The binding site on this target, a putative GNAT-family methionine N-alpha-acetyltransferase (NatB) from Medicago truncatula, mixes three kinds of chemistry. A helix presents nonpolar side chains, a neighboring loop and strand offer backbone hydrogen-bonding groups, and acidic residues lie at the margin. A binder, here a nanobody, has to cover the first while finding partners for the polar groups it takes out of water.

Target sequence: MISPGVVVRDATPVDLFKILVDAVLPDVDTQSLVNGKLLQVATDDLLGIIFGYIVFDVGELKHNGYGHITSLFVNPIFRRKGHATRLVTMAQMDLEKQGAAYISVLVPKTNTDALLFFEKMGYEKEVVKGNNINGNDDANVIMMKKLKGKQMHSAETEGNPKGT

Starting nanobody sequence: QVQLQESGGGLVQSGGSLRLSCAASRNILSLDAYGWYRQAPGNQRELVASIALDDKTNYVDSVKGRFTISRDIAENTVYLQMNSLNPEDTAVYYCKGANLRDRRVFAYWGKGTQVTVSS

Modelled complex:
Amino acid sequence: MISPGVVVRDATPVDLFKILVDAVLPDVDTQSLVNGKLLQVATDDLLGIIFGYIVFDVGELKHNGYGHITSLFVNPIFRRKGHATRLVTMAQMDLEKQGAAYISVLVPKTNTDALLFFEKMGYEKEVVKGNNINGNDDANVIMMKKLKGKQMHSAETEGNPKGT
Amino acid sequence: QVQLQESGGGLVQSGGSLRLSCAASRNILSLDAYGWYRQAPGNQRELVASIALDDKTNYVDSVKGRFTISRDIAENTVYLQMNSLNPEDTAVYYCKGANLRDRRVFAYWGKGTQVTVSS
Repeated sequence: MISPGVVVRDATPVDLFKILVDAVLPDVDTQSLVNGKLLQVATDDLLGIIFGYIVFDVGELKHNGYGHITSLFVNPIFRRKGHATRLVTMAQMDLEKQGAAYISVLVPKTNTDALLFFEKMGYEKEVVKGNNINGNDDANVIMMKKLKGKQMHSAETEGNPKGT
Repeated sequence: QVQLQESGGGLVQSGGSLRLSCAASRNILSLDAYGWYRQAPGNQRELVASIALDDKTNYVDSVKGRFTISRDIAENTVYLQMNSLNPEDTAVYYCKGANLRDRRVFAYWGKGTQVTVSS
């Protein structure tokens, strides 16, 4: 049954228990992925089900501010039902409200499903050549998307019409 | 500055008992959830037991009936009582806690305490 009551919202303490204790495999260091970051859940509040979650933050960039997705998870039982799209869309909106002009995500090169998903969401692979520290860029690719709206019209902003 | 500190590990014979403690520092905000995890050499860290704010608990099947998680809110401490230990319980045990502040998530790991169960 697909419930029309699916919402995306900030996590609550009950959600922390379900996500950080029950759903996360003990791995290298989930602290580096979550600490100080925003956490939102896709949930059916009536049924008490968490379909997935997203971890993201806004960087401390004052110019061309970037948002960054550090984790995106949808429970395998509930995949292919649009939850990842809902989570990413709501995080993008939240980041836009916080002033982000771009959003990025680091995707393992071997994760073909995630690469295709983010491409369908309008993200593009970034070729990181001159700015990479040599040595360890072979496992992941950065994918980026320009967020709508708050565009600094570089040549056209502030009524500077170069009407020459 | 938030710190978790485990204690109570050690060497015990098969069939024995140990009680692990995990205390949060005085400057830590109330944690919303606690878990105990363990990691044997060559394995991934795995959840053992968890306890929520309303004292609802969960256990992995291999420890049900033998381990009990509990907490003391006044002492800001969580415990793991381990009974009927066997050599397969040998591992480093880690405490984990989590909370929310200003919409932001924080998770904390302890440094771990060794539990060794001899034959």

All structures and binding effects described here are computed predictions, not measurements. Residues are numbered sequentially along each chain, without an antibody numbering scheme.

At the start, the nanobody's CDR1, CDR2 and adjacent framework cover target helix residues P13, F17 and V21, while CDR3 runs along target residues 34 to 39. Each design is compared with the baseline, the best sequence so far. Mutations are always in the nanobody.

## Design 1: position 108

Y108→S, in CDR3, is predicted to be strongly deleterious. The tyrosine only grazes target Q31, yet with serine no reliable complex is modelled. So slight a contact does not explain the loss. The aromatic ring may instead support the conformation of CDR3. Y108 stays.

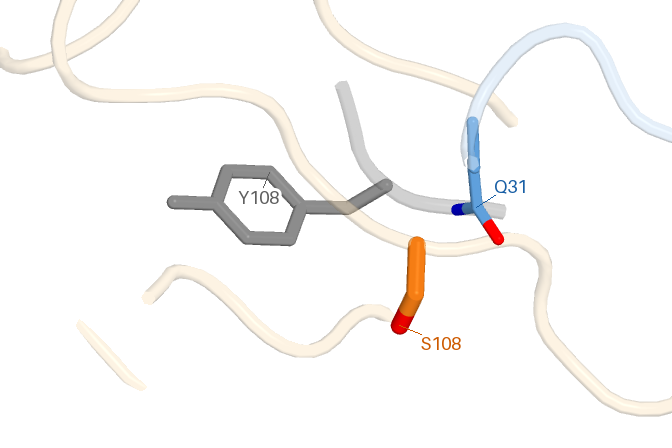
Y108→S near target Q31, with the variant laid onto the earlier pose; in close-ups the old side chain is gray, the new one orange and target residues blue. Dashes in these pictures mark polar contacts in a single prediction; the text goes by what most predictions agree on, which may be fewer bonds.

## Design 2: position 104

R104→Q, also in CDR3, is predicted to be neutral. Arginine hydrogen-bonds to the backbone of target G36 and lies against G36, K37 and L38. Glutamine keeps the hydrogen bond and the G36 contact but gives up the rest, while nanobody K56 gains contact with target F17. A long polar side chain seems adequate here even without a charge. The baseline is unchanged.

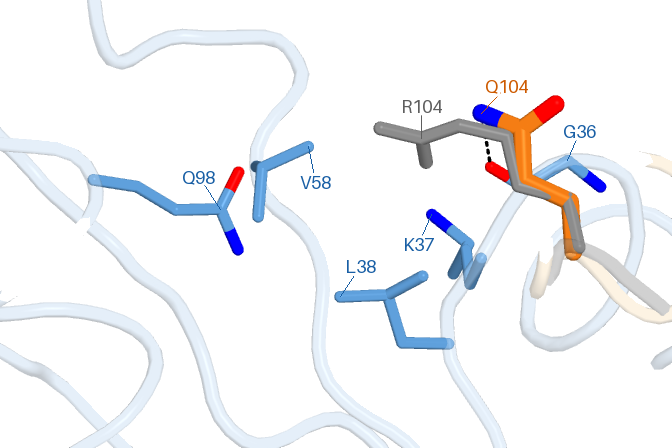
R104→Q with target G36, K37, L38, V58 and Q98.

## Design 3: position 107

With A107→Q in CDR3, predicted affinity increases. Both residues make the same backbone hydrogen bond to target N35. The new contact appears elsewhere, as a salt bridge from nanobody R104 to target D57. Glutamine may help settle the loop against the target, although its own contacts do not show how. This design becomes the baseline.

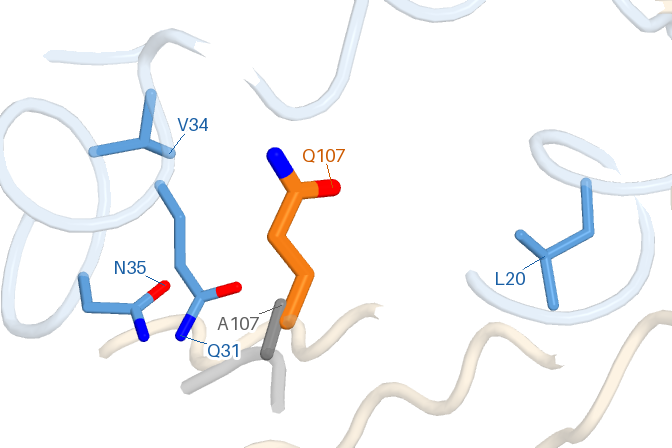
A107→Q with target L20, Q31, V34 and N35.

## Design 4: positions 33, 50, 56 and 108

The combination of A33→M in CDR1, S50→V and K56→V in CDR2, and Y108→T is predicted to impair binding severely. No dependable binding geometry emerges. In the baseline, A33, S50 and K56 surround target F17, and A33 also meets L16, so methionine and the valines could crowd this patch. However, replacing Y108 with a small polar residue was enough to unsettle design 1. The blame cannot be divided, and all four are discarded.

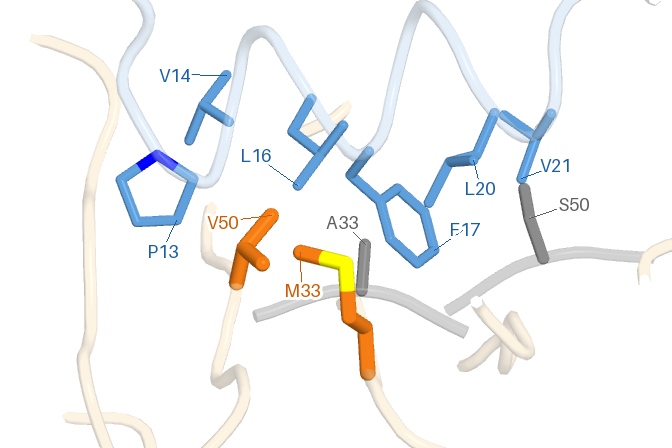
A33→M and S50→V with target P13, V14, L16, F17, L20 and V21.

## Design 5: position 104

Predicted affinity decreases sharply with R104→A. Alanine still touches target G36 but loses the hydrogen bond to its backbone, the contacts with K37 and L38, and the D57 salt bridge. Framework W109 also separates from target V28. Since glutamine was tolerated, albeit in an earlier baseline, the hydrogen bond to G36 may matter more than the charge. Arginine is retained.

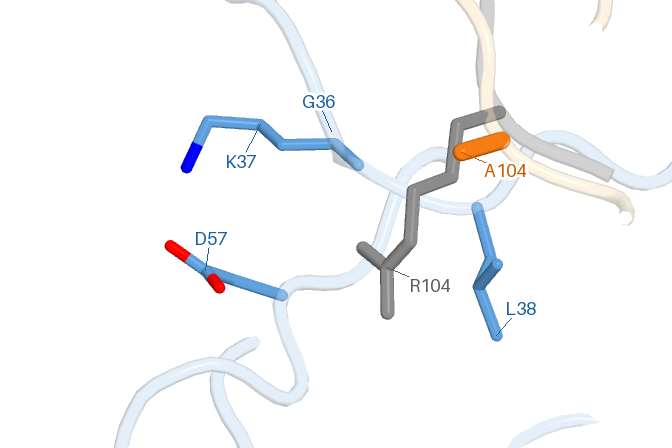
R104→A with target G36, K37, L38 and D57.

## Design 6: positions 52, 56, 99 and 107

Together, A52→V and K56→H in CDR2 and N99→Q and Q107→A in CDR3 are predicted to be deleterious. V52 adds target P13 to its contact with F17, whereas H56 no longer rests steadily on F17. Position 99 remains at the fringe of target L16, and position 107 keeps its backbone bond to N35. Undoing the gain of design 3 is a plausible contributor, but no mutation is isolated here. None is kept.

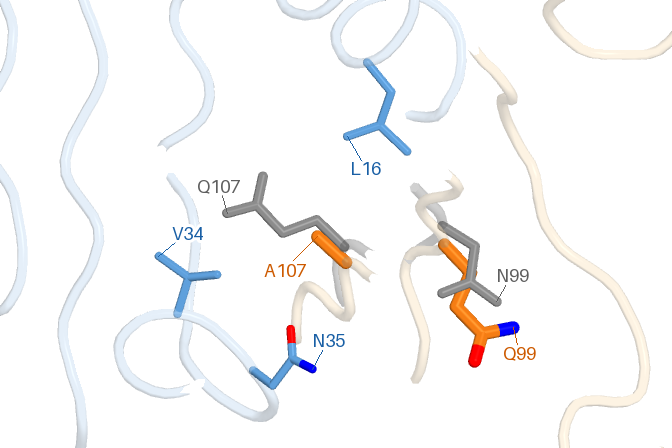
Q107→A and N99→Q with target L16, V34 and N35.

## Design 7: position 53

L53→V, in CDR2, leaves predicted affinity essentially unchanged. Either side chain merely brushes target P13. Shortening an aliphatic residue that covers so little of the target probably costs little, and the baseline keeps leucine.

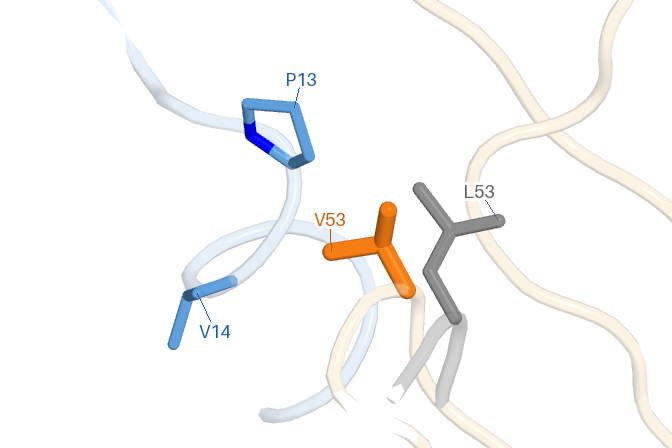
L53→V with target P13 and V14.

## Design 8: positions 56, 58, 99 and 106

K56→T and N58→Y in CDR2, with N99→Y and F106→Y in CDR3, are predicted to improve binding. Each position keeps its target partners: 56 meets F17, 58 meets V21, 99 skims L16, and 106 lies over N35 and G36. Nanobody W109 loses contact with target V28.

Threonine removes a charge from beside the F17 ring, and tyrosine offers V21 a broader nonpolar face than asparagine does. Both changes suit a hydrophobic helix, but the gain can be credited only to the set. All four enter the baseline.

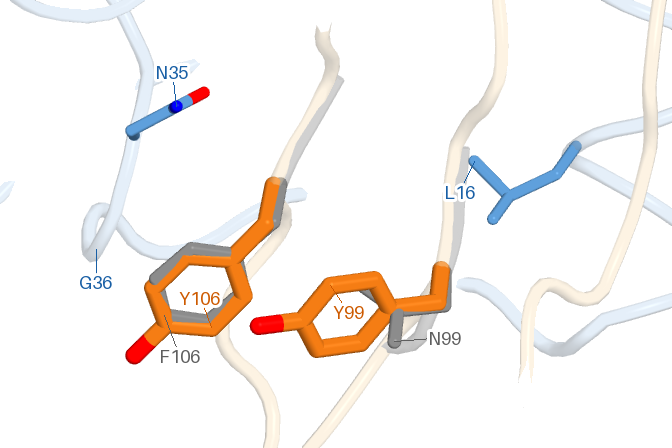
F106→Y and N99→Y with target L16, N35 and G36.

## Design 9: position 33

A33→V is predicted to be beneficial. In the current baseline, alanine contacts only target F17. Valine reaches L16 and L20 as well, and nanobody A98 gains contact with L16. The two added methyl groups appear to fill space against the helix, burying nonpolar surface without introducing a polar group that needs a partner. V33 is carried forward.

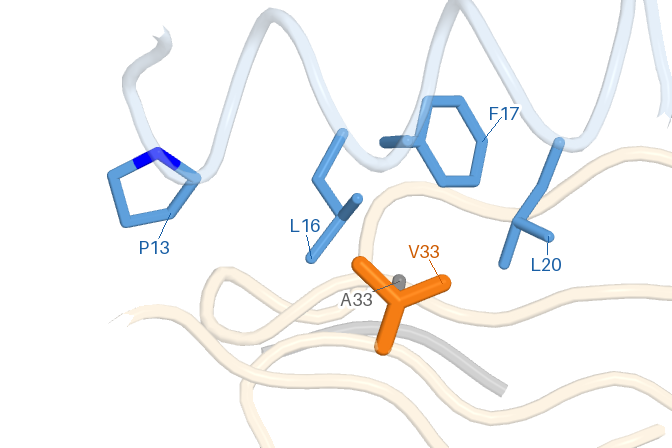
A33→V with target P13, L16, F17 and L20.

## Design 10: position 51

The CDR2 mutation I51→Y has no appreciable effect on predicted affinity. The larger residue is as marginal to target F17 as isoleucine is, which suggests that the side chain points away from the interface. Framework L47 gains contact with target V21, without evident benefit. I51 remains.

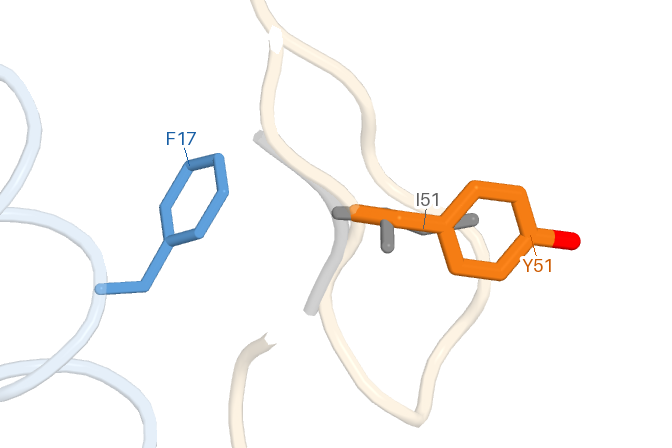
I51→Y near target F17.

## Design 11: position 106

Y106→L is predicted to impair binding. Tyrosine lies against target N35 and G36, whereas leucine makes only glancing contact, and nanobody K96 loses its contact with target L20. Glycine leaves the backbone exposed, and a flat ring probably covers such a surface better than a branched chain can. The baseline keeps tyrosine.

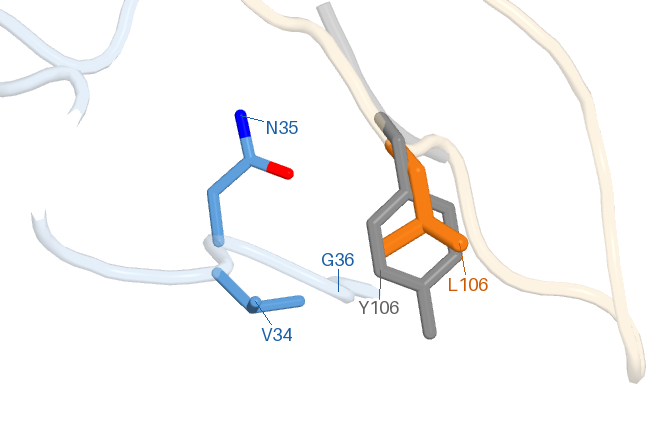
Y106→L with target V34, N35 and G36.

## Design 12: positions 99, 100, 103 and 104

Predicted affinity decreases steeply when Y99→F, L100→P, R103→D and R104→T are combined in CDR3. The nanobody can no longer be placed on the target with confidence. In the baseline, Y99 is peripheral, but L100 fits against target A11, T12, P13 and L16. R103 forms salt bridges with target D10 and D94, and R104 engages G36 through L38 and D57.

Aspartate at 103 would face like charges, proline would constrain the loop while removing the leucine's reach, and threonine may be too short to replace R104. Any of these could contribute, and the whole set is dropped.

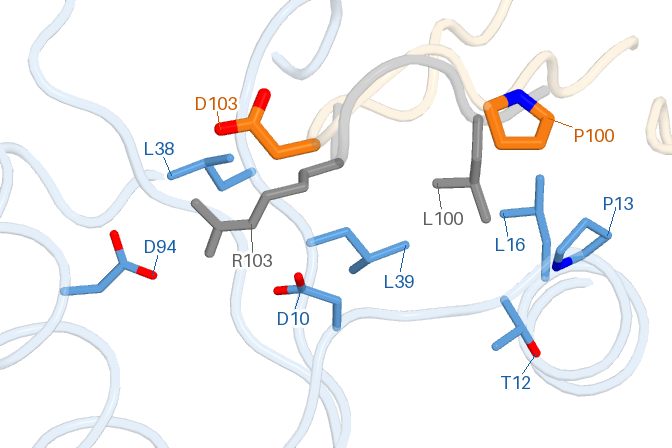
L100→P and R103→D, with the variant laid onto the earlier pose, beside target D10, T12, P13, L16, L38, L39 and D94.

## Design 13: position 106

Y106→P is predicted to be strongly deleterious. The modelling yields no convincing complex. Besides removing the ring that covers target N35 and G36, proline eliminates a backbone NH and restricts the chain between nanobody V105 and Q107, both of which bond to the target through their backbones. Distortion of this segment could explain why proline fares worse than leucine. It is not adopted.

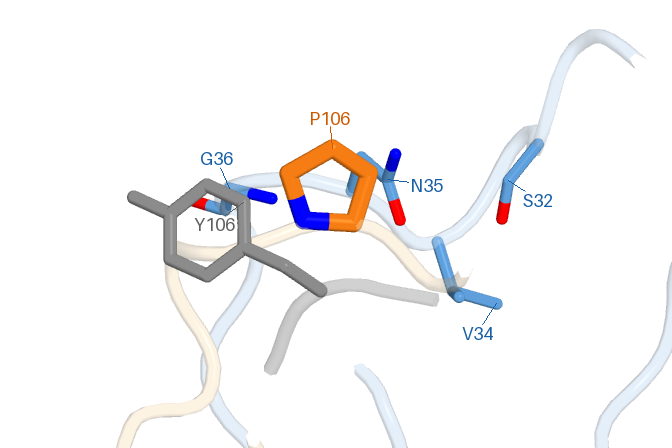
Y106→P, with the variant laid onto the earlier pose, beside target S32, V34, N35 and G36.

## Design 14: position 34

Removing a hydroxyl group with Y34→F, in CDR1, is predicted to improve binding. Neither residue has a persistent contact with the target. Elsewhere, nanobody Q107 gains contact with target S32, while K96 loses contact with target L20. The effect is presumably indirect, perhaps through packing within the nanobody, and the contacts do not establish a cause. F34 joins the baseline.

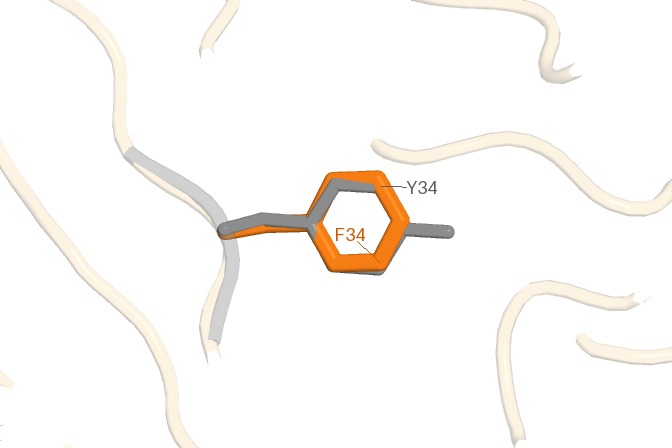
Y34→F, with no target residue close enough to be drawn.

## Design 15: position 104

With R104→Y, predicted affinity decreases. Tyrosine keeps the contacts with target G36, K37 and L38 and adds V58, but lacks the hydrogen bond to the G36 backbone. Nearby, nanobody R103 loses its backbone bond to target L39, and Q107 loses its hydrogen bond and packing with target S32.

The pattern fits the other variants at 104. Glutamine keeps the G36 bond and is tolerated, while alanine and tyrosine lose it and fare worse. Bulk apparently compensates only in part, and R104 stays.

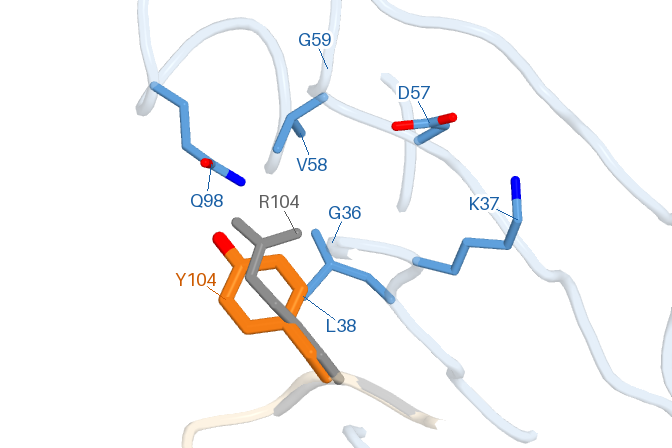
R104→Y with target G36, K37, L38, D57, V58, G59 and Q98.

## Design 16: position 56

T56→P is predicted to be deleterious. Proline still meets target F17, and the differences lie farther away. Nanobody Q107 disengages from target S32 and W109 loses a hydrogen bond to target D27, although K96 regains target L20 and W109 regains target V28. A constrained CDR2 may shift the way the whole nanobody sits, trading polar contacts for less useful packing. Threonine is retained.

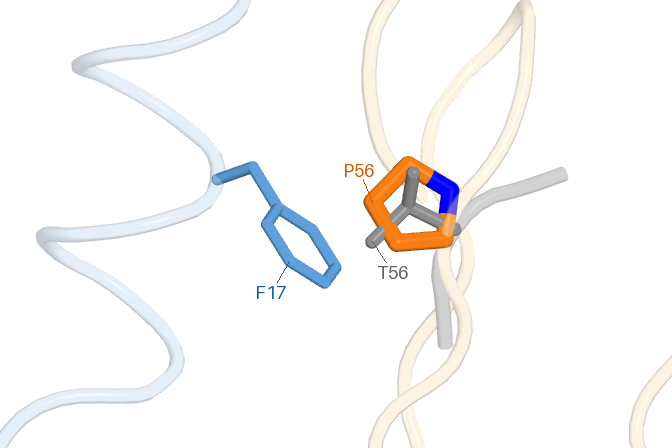
T56→P beside target F17.

## Design 17: position 51

I51→Q is predicted to be neutral. Like isoleucine, glutamine has only a slight contact with target F17. The hydrogen bond from nanobody W109 to target D27 disappears at no clear cost, so that bond alone probably does not account for design 16. The baseline stands.

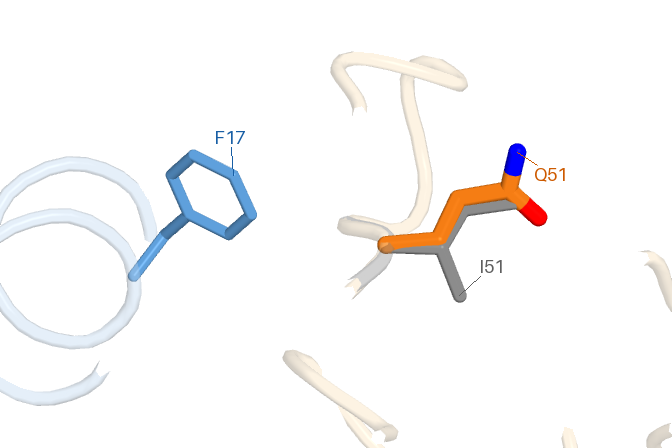
I51→Q near target F17.

## Design 18: position 51

Predicted affinity holds steady with I51→L. Leucine, too, stays at the edge of target F17. Aromatic, polar and aliphatic replacements all behave alike, suggesting that this side chain contributes little to recognition. Isoleucine is kept.

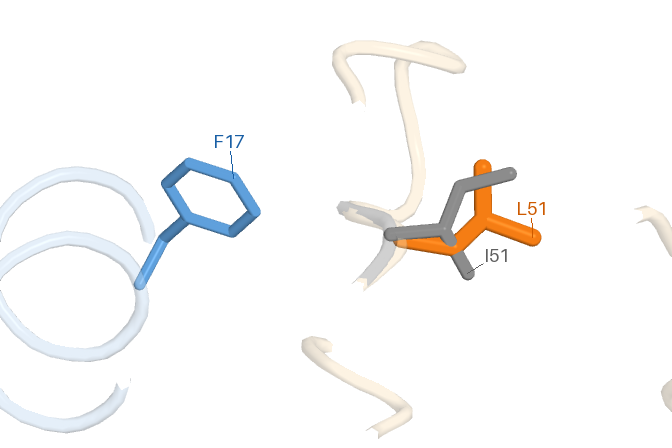
I51→L near target F17.

## What the site asks of a binder

Design 14 is the best overall, with predicted binding far stronger than that of the starting nanobody and a confidently modelled interface. It carries A33→V, Y34→F, K56→T, N58→Y, N99→Y, F106→Y and A107→Q.

Final nanobody sequence: QVQLQESGGGLVQSGGSLRLSCAASRNILSLDVFGWYRQAPGNQRELVASIALDDTTYYVDSVKGRFTISRDIAENTVYLQMNSLNPEDTAVYYCKGAYLRDRRVYQYWGKGTQVTVSS

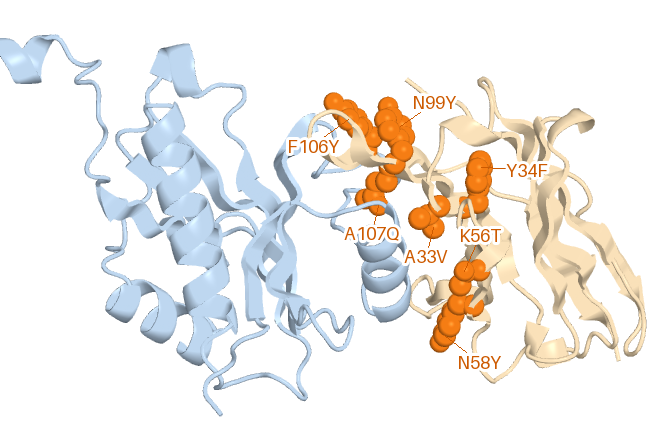
The final complex, with the target pale blue, the nanobody pale orange and side chains that differ from the start shown as orange spheres.

Against the target helix, the predictions favor close nonpolar packing. Valine at nanobody position 33 fits against target L16, F17 and L20 and is beneficial on its own. L100 covers target A11 through P13 and L16, while T56 meets target F17 and Y58 meets target V21, though the evidence for these three comes mainly from grouped mutations. Positions 51 and 53 offer little leverage.

Along the target's loop and strand, the predictions favor a CDR3 that satisfies backbone groups. Nanobody R103, V105 and Q107 make backbone hydrogen bonds to target L39, G36 and K37, and N35, respectively. Position 104 is best served by a long polar residue that can bond to target G36, and position 106 by an aromatic ring. Glutamine is preferred to alanine at 107, where it finally reaches target P26 and S32. The positive charge of R103 complements target D10 and D94.

Away from close contact, the predictions favor phenylalanine at 34 and keeping tyrosine at 108. They disfavor proline at 56 or 106, leucine at 106, alanine or tyrosine at 104, and a small polar residue at 108. An acid at 103 is also best avoided on chemical grounds, although it is tested only alongside other mutations.